The target is the outer membrane lipoprotein Omp10 from Rhizobiaceae.

Target sequence: MKIKTSILLLATAAALSACQSSPGPRPLPTIASAPTVDGTWSDPNGLISTFSAGKFDTRTTDGSNAILASGTYVTQPNGVVEISLFSNLKKTTSRVNCRLAGTSQLNCTADSGTQFSLARRG

Starting nanobody, numbered sequentially along the chain: QVQLQESGGGLVQPGGSLRLSCAASGFTLSDYYMSWVRQAPGEGREWVSSINSSDGSTYYADSVKGRFTIARDNVKNTLYLLMDSLKSDDTAVYYCARIDDFPSRISWGQGTQVTVSS

Predicted structure:
Amino acid sequence: MKIKTSILLLATAAALSACQSSPGPRPLPTIASAPTVDGTWSDPNGLISTFSAGKFDTRTTDGSNAILASGTYVTQPNGVVEISLFSNLKKTTSRVNCRLAGTSQLNCTADSGTQFSLARRG
Amino acid sequence: QVQLQESGGGLVQPGGSLRLSCAASGFTLSDYYMSWVRQAPGEGREWVSSINSSDGSTYYADSVKGRFTIARDNVKNTLYLLMDSLKSDDTAVYYCARIDDFPSRISWGQGTQVTVSS
Repeated sequence: MKIKTSILLLATAAALSACQSSPGPRPLPTIASAPTVDGTWSDPNGLISTFSAGKFDTRTTDGSNAILASGTYVTQPNGVVEISLFSNLKKTTSRVNCRLAGTSQLNCTADSGTQFSLARRG
Repeated sequence: QVQLQESGGGLVQPGGSLRLSCAASGFTLSDYYMSWVRQAPGEGREWVSSINSSDGSTYYADSVKGRFTIARDNVKNTLYLLMDSLKSDDTAVYYCARIDDFPSRISWGQGTQVTVSS
């Protein structure tokens, strides 16, 4: 009495798929830089946010140039920009996740669930 | 709804003093960055003074430093601008402004007229 055997056999020669012979000169890609979050961004209410070298801040435009919030950011492999910010007004830390929409818009969601957008200035 | 109502403006001689008030409603003043901004006839708005409500840090434009004092009363939910040694150059409409940090927002009052003339 023998209980046997699904034979599954679609042995694919996976070892051979690497042998595509295309020895011709490979053109170097012409790389247009992928847009990054780095730069200066405004919101519809006139504050300026700056992203540079993993550092983030938001400043007034009223002449005091006061830093209202500051922190750090990391761009994840999936393109999400994770911001850890400290509010100088409320003395609390929070997180905001943003994603570029094209080259000039940044769409953000705060950890409170509030959604907002920034526009690139430069 | 956020409302800011300025008062205390008027006509004063050079060297005189005034106290401006900004009564805030619809929010807790101590949770915000508050500013005084002025506009002289035919000119753009000029920042005057600010207070970070959370730690009480104060900031002044060079043109008013040493003469003006920003203050707040959290019980009355009111912002003040104490103006001493007034000059003709201080003639302007003075506005109170509330500034949020994130997401950003600026809310303005209606203004109060200050006129310094002999």

All structures and binding changes here are computed predictions, not measurements.

The first round changes binder Ile106, in CDR3, to His. The starting design has no reliable placement on the target, so no contacts can be assigned to Ile106. Predicted binding is weaker. The variant's placement is also uncertain, leaving no structural explanation, and the start remains the running best.

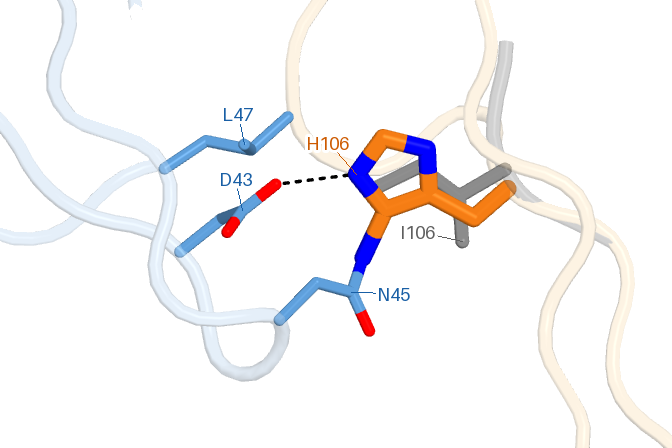
Ile106 to His near target Asp43, Asn45 and Leu47, with the old binder overlaid on the new pose (old side chain gray, new one orange, target residues blue). Throughout, dashed lines are the polar contacts of just the one model drawn; only those that persist from model to model count as bonds in the text.

The second round changes both Tyr33 in CDR1 and Ser50 in CDR2 to Asn. Neither has a known partner on the target. The pair is computed to be unfavorable. No dependable pose emerges, and the two effects cannot be separated.

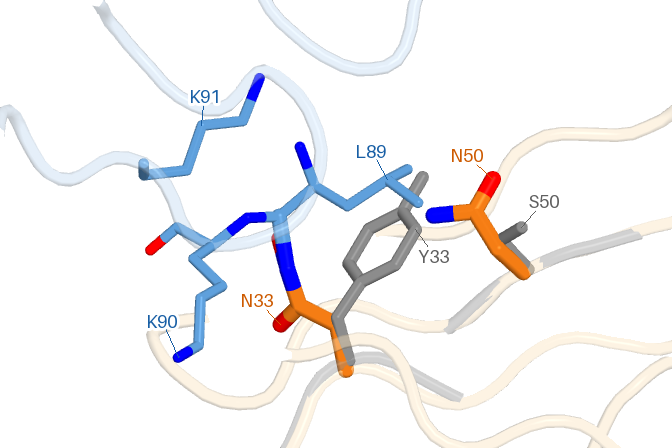
Tyr33 to Asn and Ser50 to Asn near target Leu89, Lys90 and Lys91, with the old binder overlaid on the new pose.

Next comes Asp55 to Trp, which swaps an acidic CDR2 residue of unknown contacts for a large aromatic one. The edit is expected to reduce affinity. The binding mode is still unresolved, so the cause is unclear.

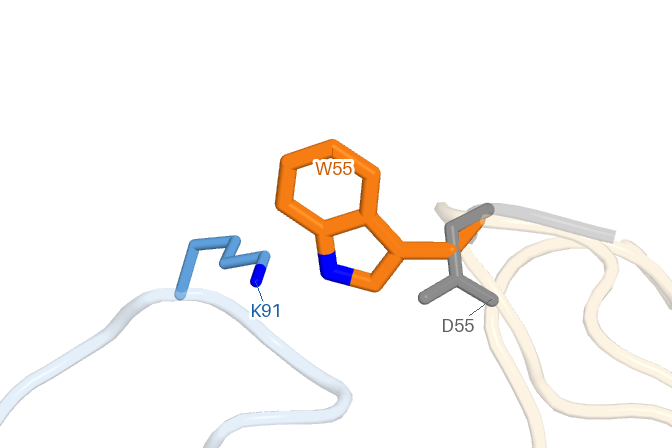
Asp55 to Trp near target Lys91, with the old binder overlaid on the new pose.

Round four changes Ile99 to Arg in CDR3, again at a position with no assignable contacts. This variant is expected to be a much stronger binder and becomes the running best. The nanobody now takes a defined pose, in which Arg99 hydrogen bonds to the backbone of target Asn45 and lies against target Leu47 and Leu68. Arginine probably suits this spot because its long aliphatic stem can cover the leucines while its tip reaches a backbone carbonyl.

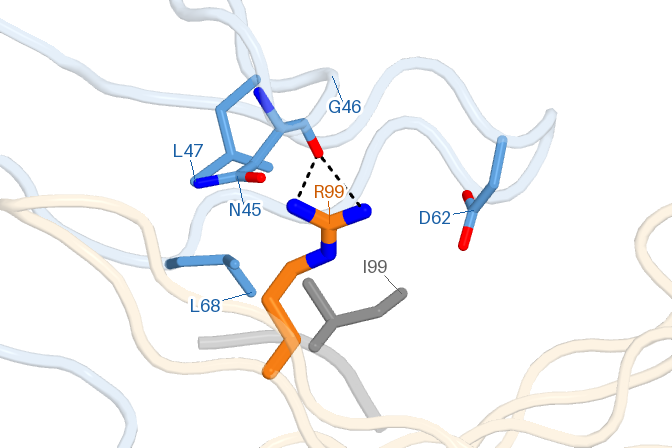
Ile99 to Arg among target Asn45, Gly46, Leu47, Asp62 and Leu68.

With Arg99 in place, round five changes its neighbor Asp100 to Glu. The aspartate forms a salt bridge with target Lys90. Predicted binding is weaker. Glu100 keeps the charge but loses the bridge and only grazes target Leu47. Binder Ser50 gains a hydrogen bond to target Asp62, while binder Tyr33 and Tyr59 lose contact with target Ala66, and binder Trp47 with target Ser64. The longer side chain may shift how the nanobody sits.

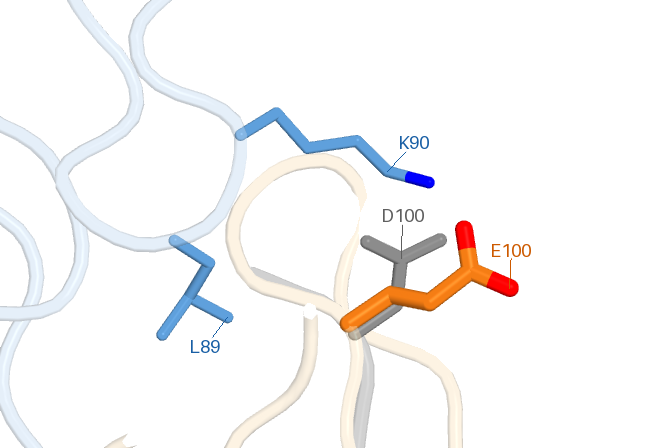
Asp100 to Glu beside target Leu89 and Lys90.

Round six tries Arg99 to Tyr, replacing the side chain that bonds to the target's Asn45 backbone and covers its Leu47 and Leu68. The edit is computed to be strongly unfavorable. Tyr99 still meets both leucines and adds target Thr60, but the backbone bond disappears. Binder Asp100 also loses its salt bridge, and binder Tyr59 leaves target Ala66. Covering the leucines is apparently not enough.

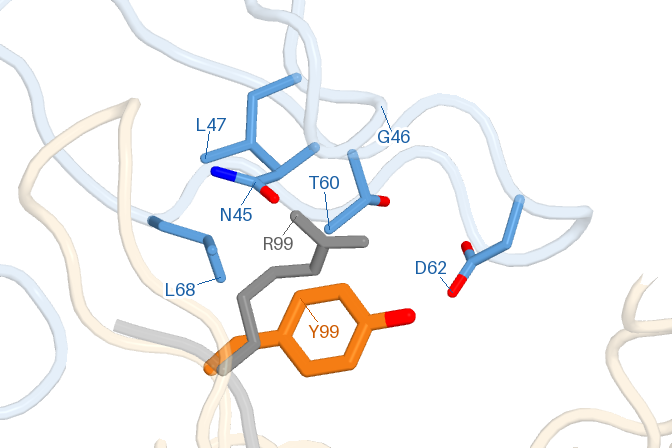
Arg99 to Tyr among target Asn45, Leu47, Thr60, Asp62 and Leu68.

Asp100 to Trp follows, putting a bulky ring in place of the partner of target Lys90. The variant is expected to be a weaker binder than the running best. Trp100 merely brushes target Leu47, Leu68 and Leu89, so it seems to give up the salt bridge for little hydrophobic burial.

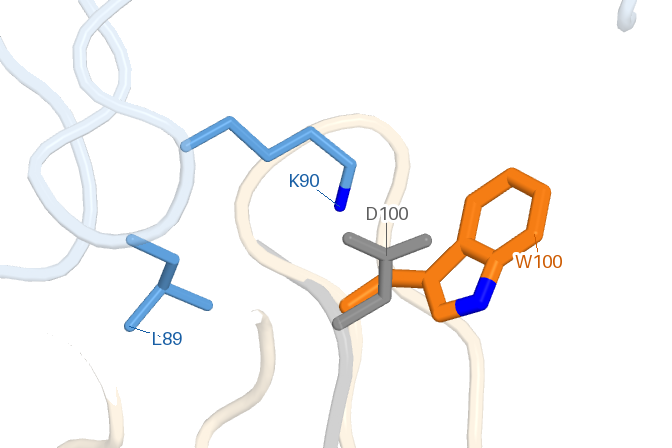
Asp100 to Trp beside target Leu89 and Lys90.

Round eight changes Arg99 to Leu, offering a purely hydrophobic side chain where arginine meets target Asn45, Leu47 and Leu68. Predicted binding is much weaker, and the nanobody can no longer be placed reliably. This echoes the starting isoleucine and suggests that a branched aliphatic residue here cannot anchor the loop.

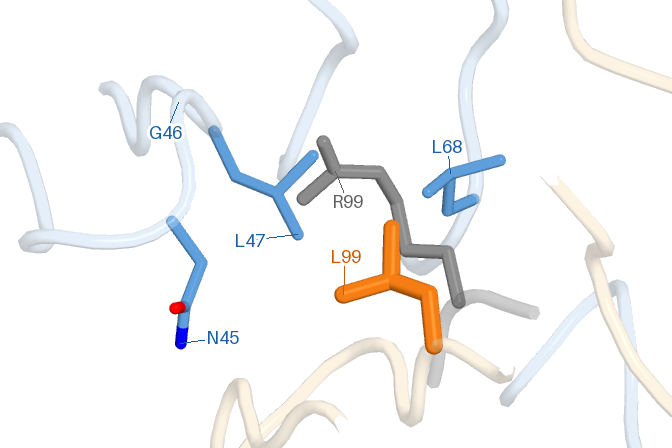
Arg99 to Leu near target Asn45, Gly46, Leu47 and Leu68.

Round nine combines Tyr33 to Arg with Arg99 to Asn. In the running best, Tyr33 rests against target Thr60, Ala66, Leu68 and Leu89 and hydrogen bonds to target Asp62 and Ser64, while Arg99 holds the target's Asn45 backbone. Together the edits are expected to reduce affinity greatly. The pose becomes too uncertain to read, plausibly because two well-connected side chains go at once.

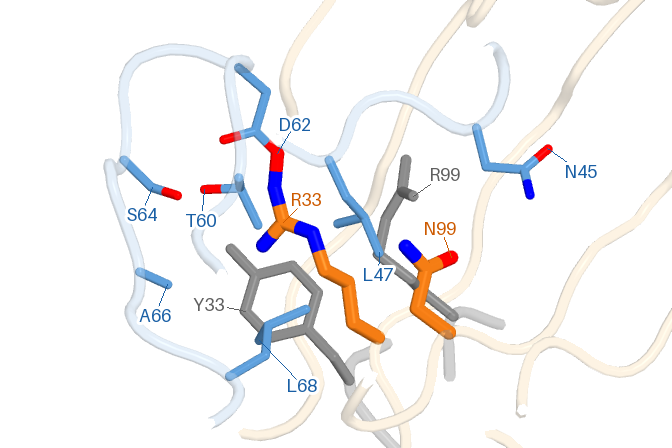
Tyr33 to Arg and Arg99 to Asn near target Asn45, Leu47, Thr60, Asp62, Ser64, Ala66 and Leu68.

Round ten makes Arg99 to Asn alone, at the same contact with target Asn45, Leu47 and Leu68. This too is expected to be a much weaker binder. Asn99 makes only glancing contact with target Asn45, Leu47 and Leu89, and binder Tyr59 loses target Ala66. Asparagine can donate hydrogen bonds, but it is probably too short to reproduce arginine's bond and packing.

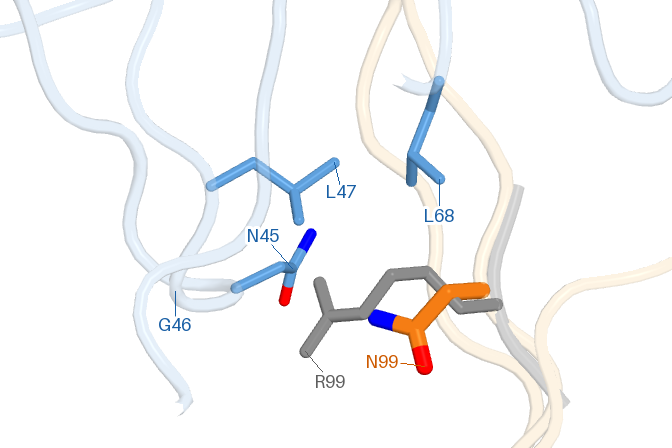
Arg99 to Asn near target Asn45, Gly46, Leu47 and Leu68.

Further along CDR3, round eleven changes Ser104 to Val. The serine hydrogen bonds to target Asp43, touches target Leu47, and bonds through its own backbone to target Asn45. The edit is computed to be highly unfavorable. Val104 keeps the backbone bond and sits against all three residues, but has no hydroxyl for Asp43. Elsewhere, binder Ser50 gains a bond to target Asp62 and binder Tyr59 loses target Ala66. A likely cost is setting a nonpolar group against a carboxylate that had a polar partner.

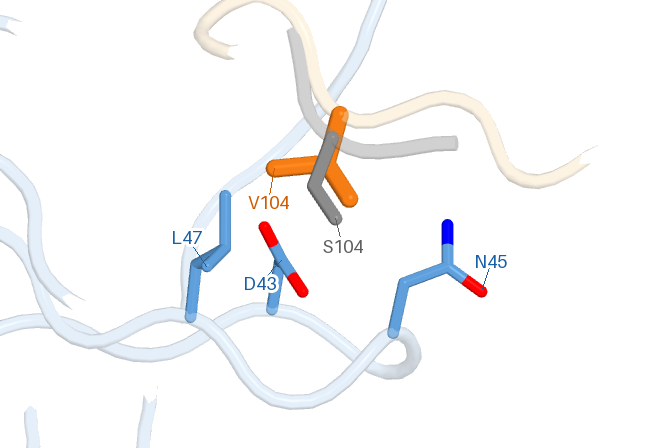
Ser104 to Val beside target Asp43, Asn45 and Leu47.

Round twelve pairs Tyr33 to Ser with Asp100 to Gln. The tyrosine reaches from the target's Asp62 loop to its Leu68 and Leu89, and the aspartate pairs with target Lys90. Predicted binding is far weaker, with no trustworthy pose. Both variants that remove Tyr33 from a defined interface lose that definition, which hints that the ring matters, though neither isolates it.

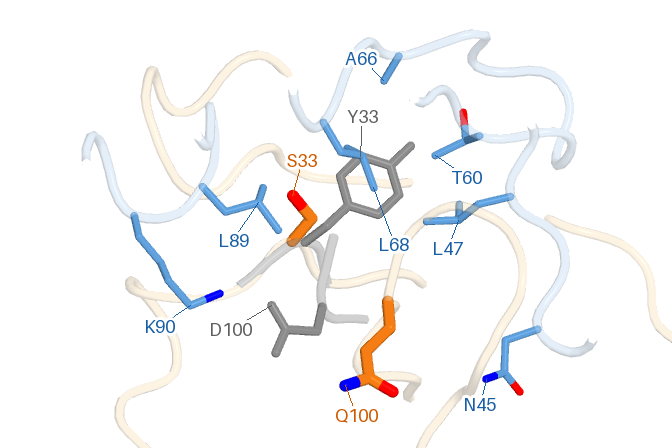
Tyr33 to Ser and Asp100 to Gln, overlaid on the earlier design's pose, near target Thr60, Ala66, Leu68, Leu89 and Lys90.

Round thirteen makes Phe102 to Gln and Ser104 to His. Phe102 lies in a hydrophobic patch of target Phe56, Ile83, Leu85, Val96, Phe116 and Leu118, and Ser104 bonds to target Asp43 and Asn45. The combination is expected to reduce affinity sharply. Gln102 only skims the surface, while His104 keeps the backbone bond and meets target Phe116 but drops the Asp43 bond. Binder Asp100 loses its salt bridge, and binder Asp101 shifts its packing from target Leu89 to Ser87. Lost hydrophobic contact and lost polar pairing could both contribute.

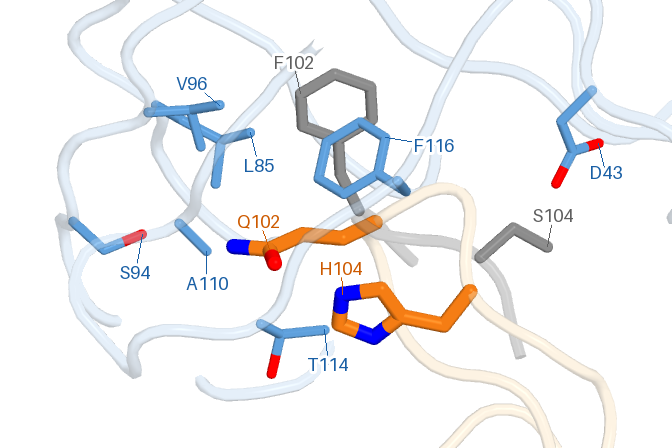
Phe102 to Gln and Ser104 to His near target Asp43, Leu85, Val96, Ala110 and Phe116.

Round fourteen joins Tyr59 to Arg, in CDR2, with Arg99 to Asn. Tyr59 leans on target Ser64 and Ala66, and Arg99 on target Asn45, Leu47 and Leu68. The variant is expected to be a weaker binder. Arg59 bonds to the backbone of target Ser64, and Asn99 contacts target Leu47 and Thr60. Target Asp62 now bonds to binder Asn99 and Ser35 instead of Tyr33, and binder Ser104 trades its bond to target Asn45 for one to the Leu47 backbone. The loss is smaller than with Asn99 alone, so Arg59 may partly compensate through this rearranged network.

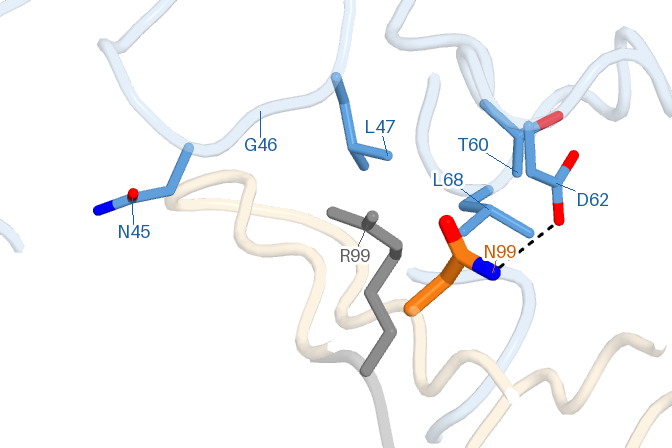
Arg99 to Asn among target Asn45, Leu47, Thr60, Asp62 and Leu68.

Round fifteen changes Phe102 to Leu, at the hydrophobic patch around target Leu85, Val96 and Phe116. The edit is expected to enhance affinity and joins Arg99 in the running best. Of that patch, Leu102 retains only Phe116. However, binder Pro103 now settles against target Asp43 and Leu118, and binder Asn52 against target Leu89, although binder Ser104 leaves target Leu47. A smaller hydrophobic residue may let the surrounding loops seat better, even while touching less itself.

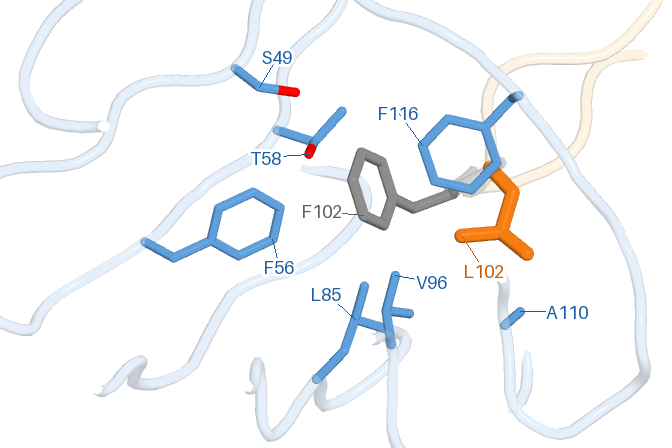
Phe102 to Leu near target Phe56, Leu85, Val96, Ala110 and Phe116.

On this background, round sixteen makes Asn52 to Phe and Arg99 to Ile. Asn52, in CDR2, bonds to the backbone of target Asn88 and touches Leu89, while Arg99 retains its contacts with target Asn45, Leu47 and Leu68. Predicted binding is much weaker. Phe52 meets target Leu68 and Leu89, Ile99 reaches only target Leu47, and both backbone bonds vanish. Binder Asp55 loses a salt bridge to target Lys91, and binder Ser54 and Tyr59 lose packing. Earlier rounds make the missing arginine a likely cause, but the share due to Phe52 is unknown.

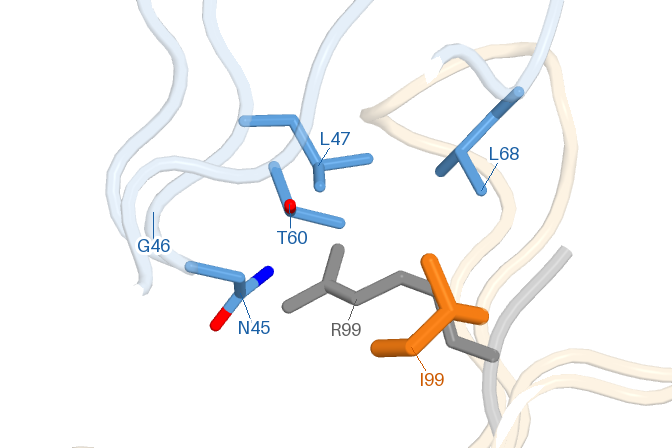
Arg99 to Ile near target Asn45, Gly46, Leu47, Thr60 and Leu68.

Round seventeen makes Asn52 to Ile and Asp100 to Ser. The asparagine contacts target Asn88 and Leu89, and the aspartate bridges to target Lys90. The pair is computed to be favorable, and both edits enter the running best. Ile52 rests on target Leu89, while Ser100 only lightly contacts the nearby target leucines. Binder Asp31 gains contact with target Lys90, and binder Ser54 loses its packing against target Leu89. Isoleucine may match the leucine better, and serine may fit where Glu and Trp are too large, but neither edit can be credited alone.

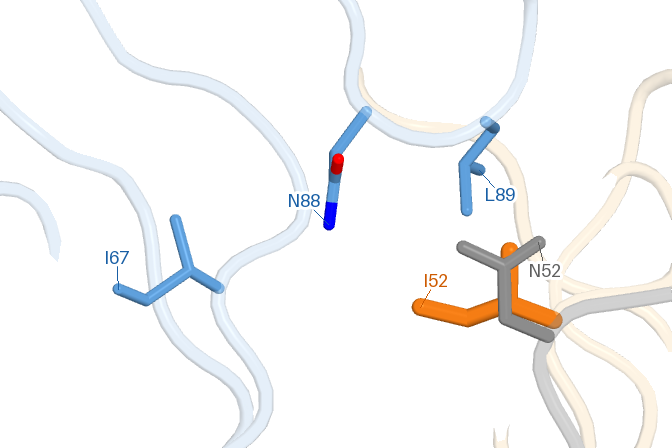
Asn52 to Ile beside target Ile67, Asn88 and Leu89.

Round eighteen makes Asp101 to Gln and Pro103 to Asp. Asp101 lies against target Leu68 and Leu89, hydrogen bonds to Ser87 and forms a salt bridge with Lys90. Pro103 contacts target Asp43, Phe116 and Leu118. The edits are expected to reduce affinity. Gln101 still packs but makes neither polar interaction, Asp103 scarcely reaches target Asp43 and Thr114, and binder Leu102 loses target Thr114. The missing bridge, the loss of proline's rigid ring and repulsion from target Asp43 are all plausible costs.

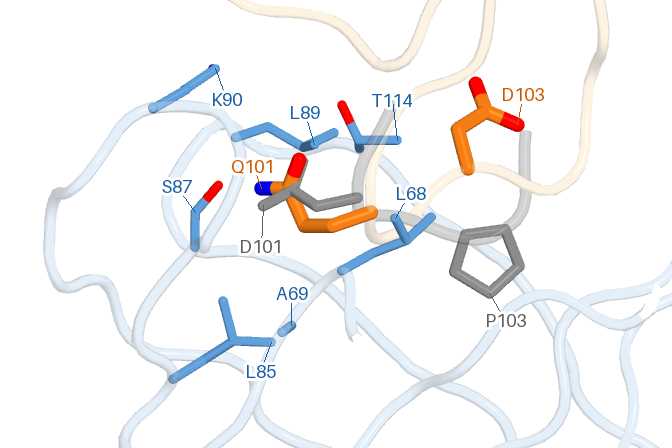
Asp101 to Gln and Pro103 to Asp near target Leu68, Ser87, Leu89, Lys90 and Thr114.

The best design overall comes from round seventeen and carries Asn52 to Ile, Ile99 to Arg, Asp100 to Ser and Phe102 to Leu. Its interface is modelled with confidence, and its predicted binding is far stronger than that of the start.

Final sequence: QVQLQESGGGLVQPGGSLRLSCAASGFTLSDYYMSWVRQAPGEGREWVSSIISSDGSTYYADSVKGRFTIARDNVKNTLYLLMDSLKSDDTAVYYCARRSDLPSRISWGQGTQVTVSS

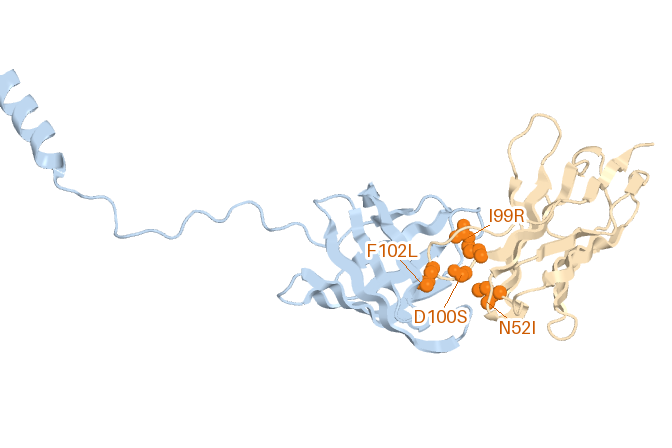
The whole final complex, with the target pale blue, the binder pale orange and the side chains that differ from the start as orange spheres.

Against this face of Omp10, the predictions favor a binder that covers target Leu47, Leu68 and Leu89 while pairing with the polar groups around them. The clearest preference is arginine at binder position 99, which combines that packing with a bond to the target's Asn45 backbone. They also favor serine at 104 near target Asp43 and Asn45, and leucine over phenylalanine at 102 against target Phe116.

With support only from paired edits, the predictions favor binder Tyr33 for both packing and hydrogen bonds, Asp101 facing target Ser87 and Lys90, Pro103 against target Phe116 and Leu118, and Ile52 on target Leu89 together with a small Ser100. Binder Trp47 and Tyr59 on the target's Ser64 loop, and binder Asp31, Ser54 and Asp55 along target Leu89 to Lys91, complete the modelled interface. The predictions argue against Ile, Leu, Tyr or Asn at 99, the larger Glu or Trp at 100 and valine at 104, and more tentatively against polar replacements at 102 and 103.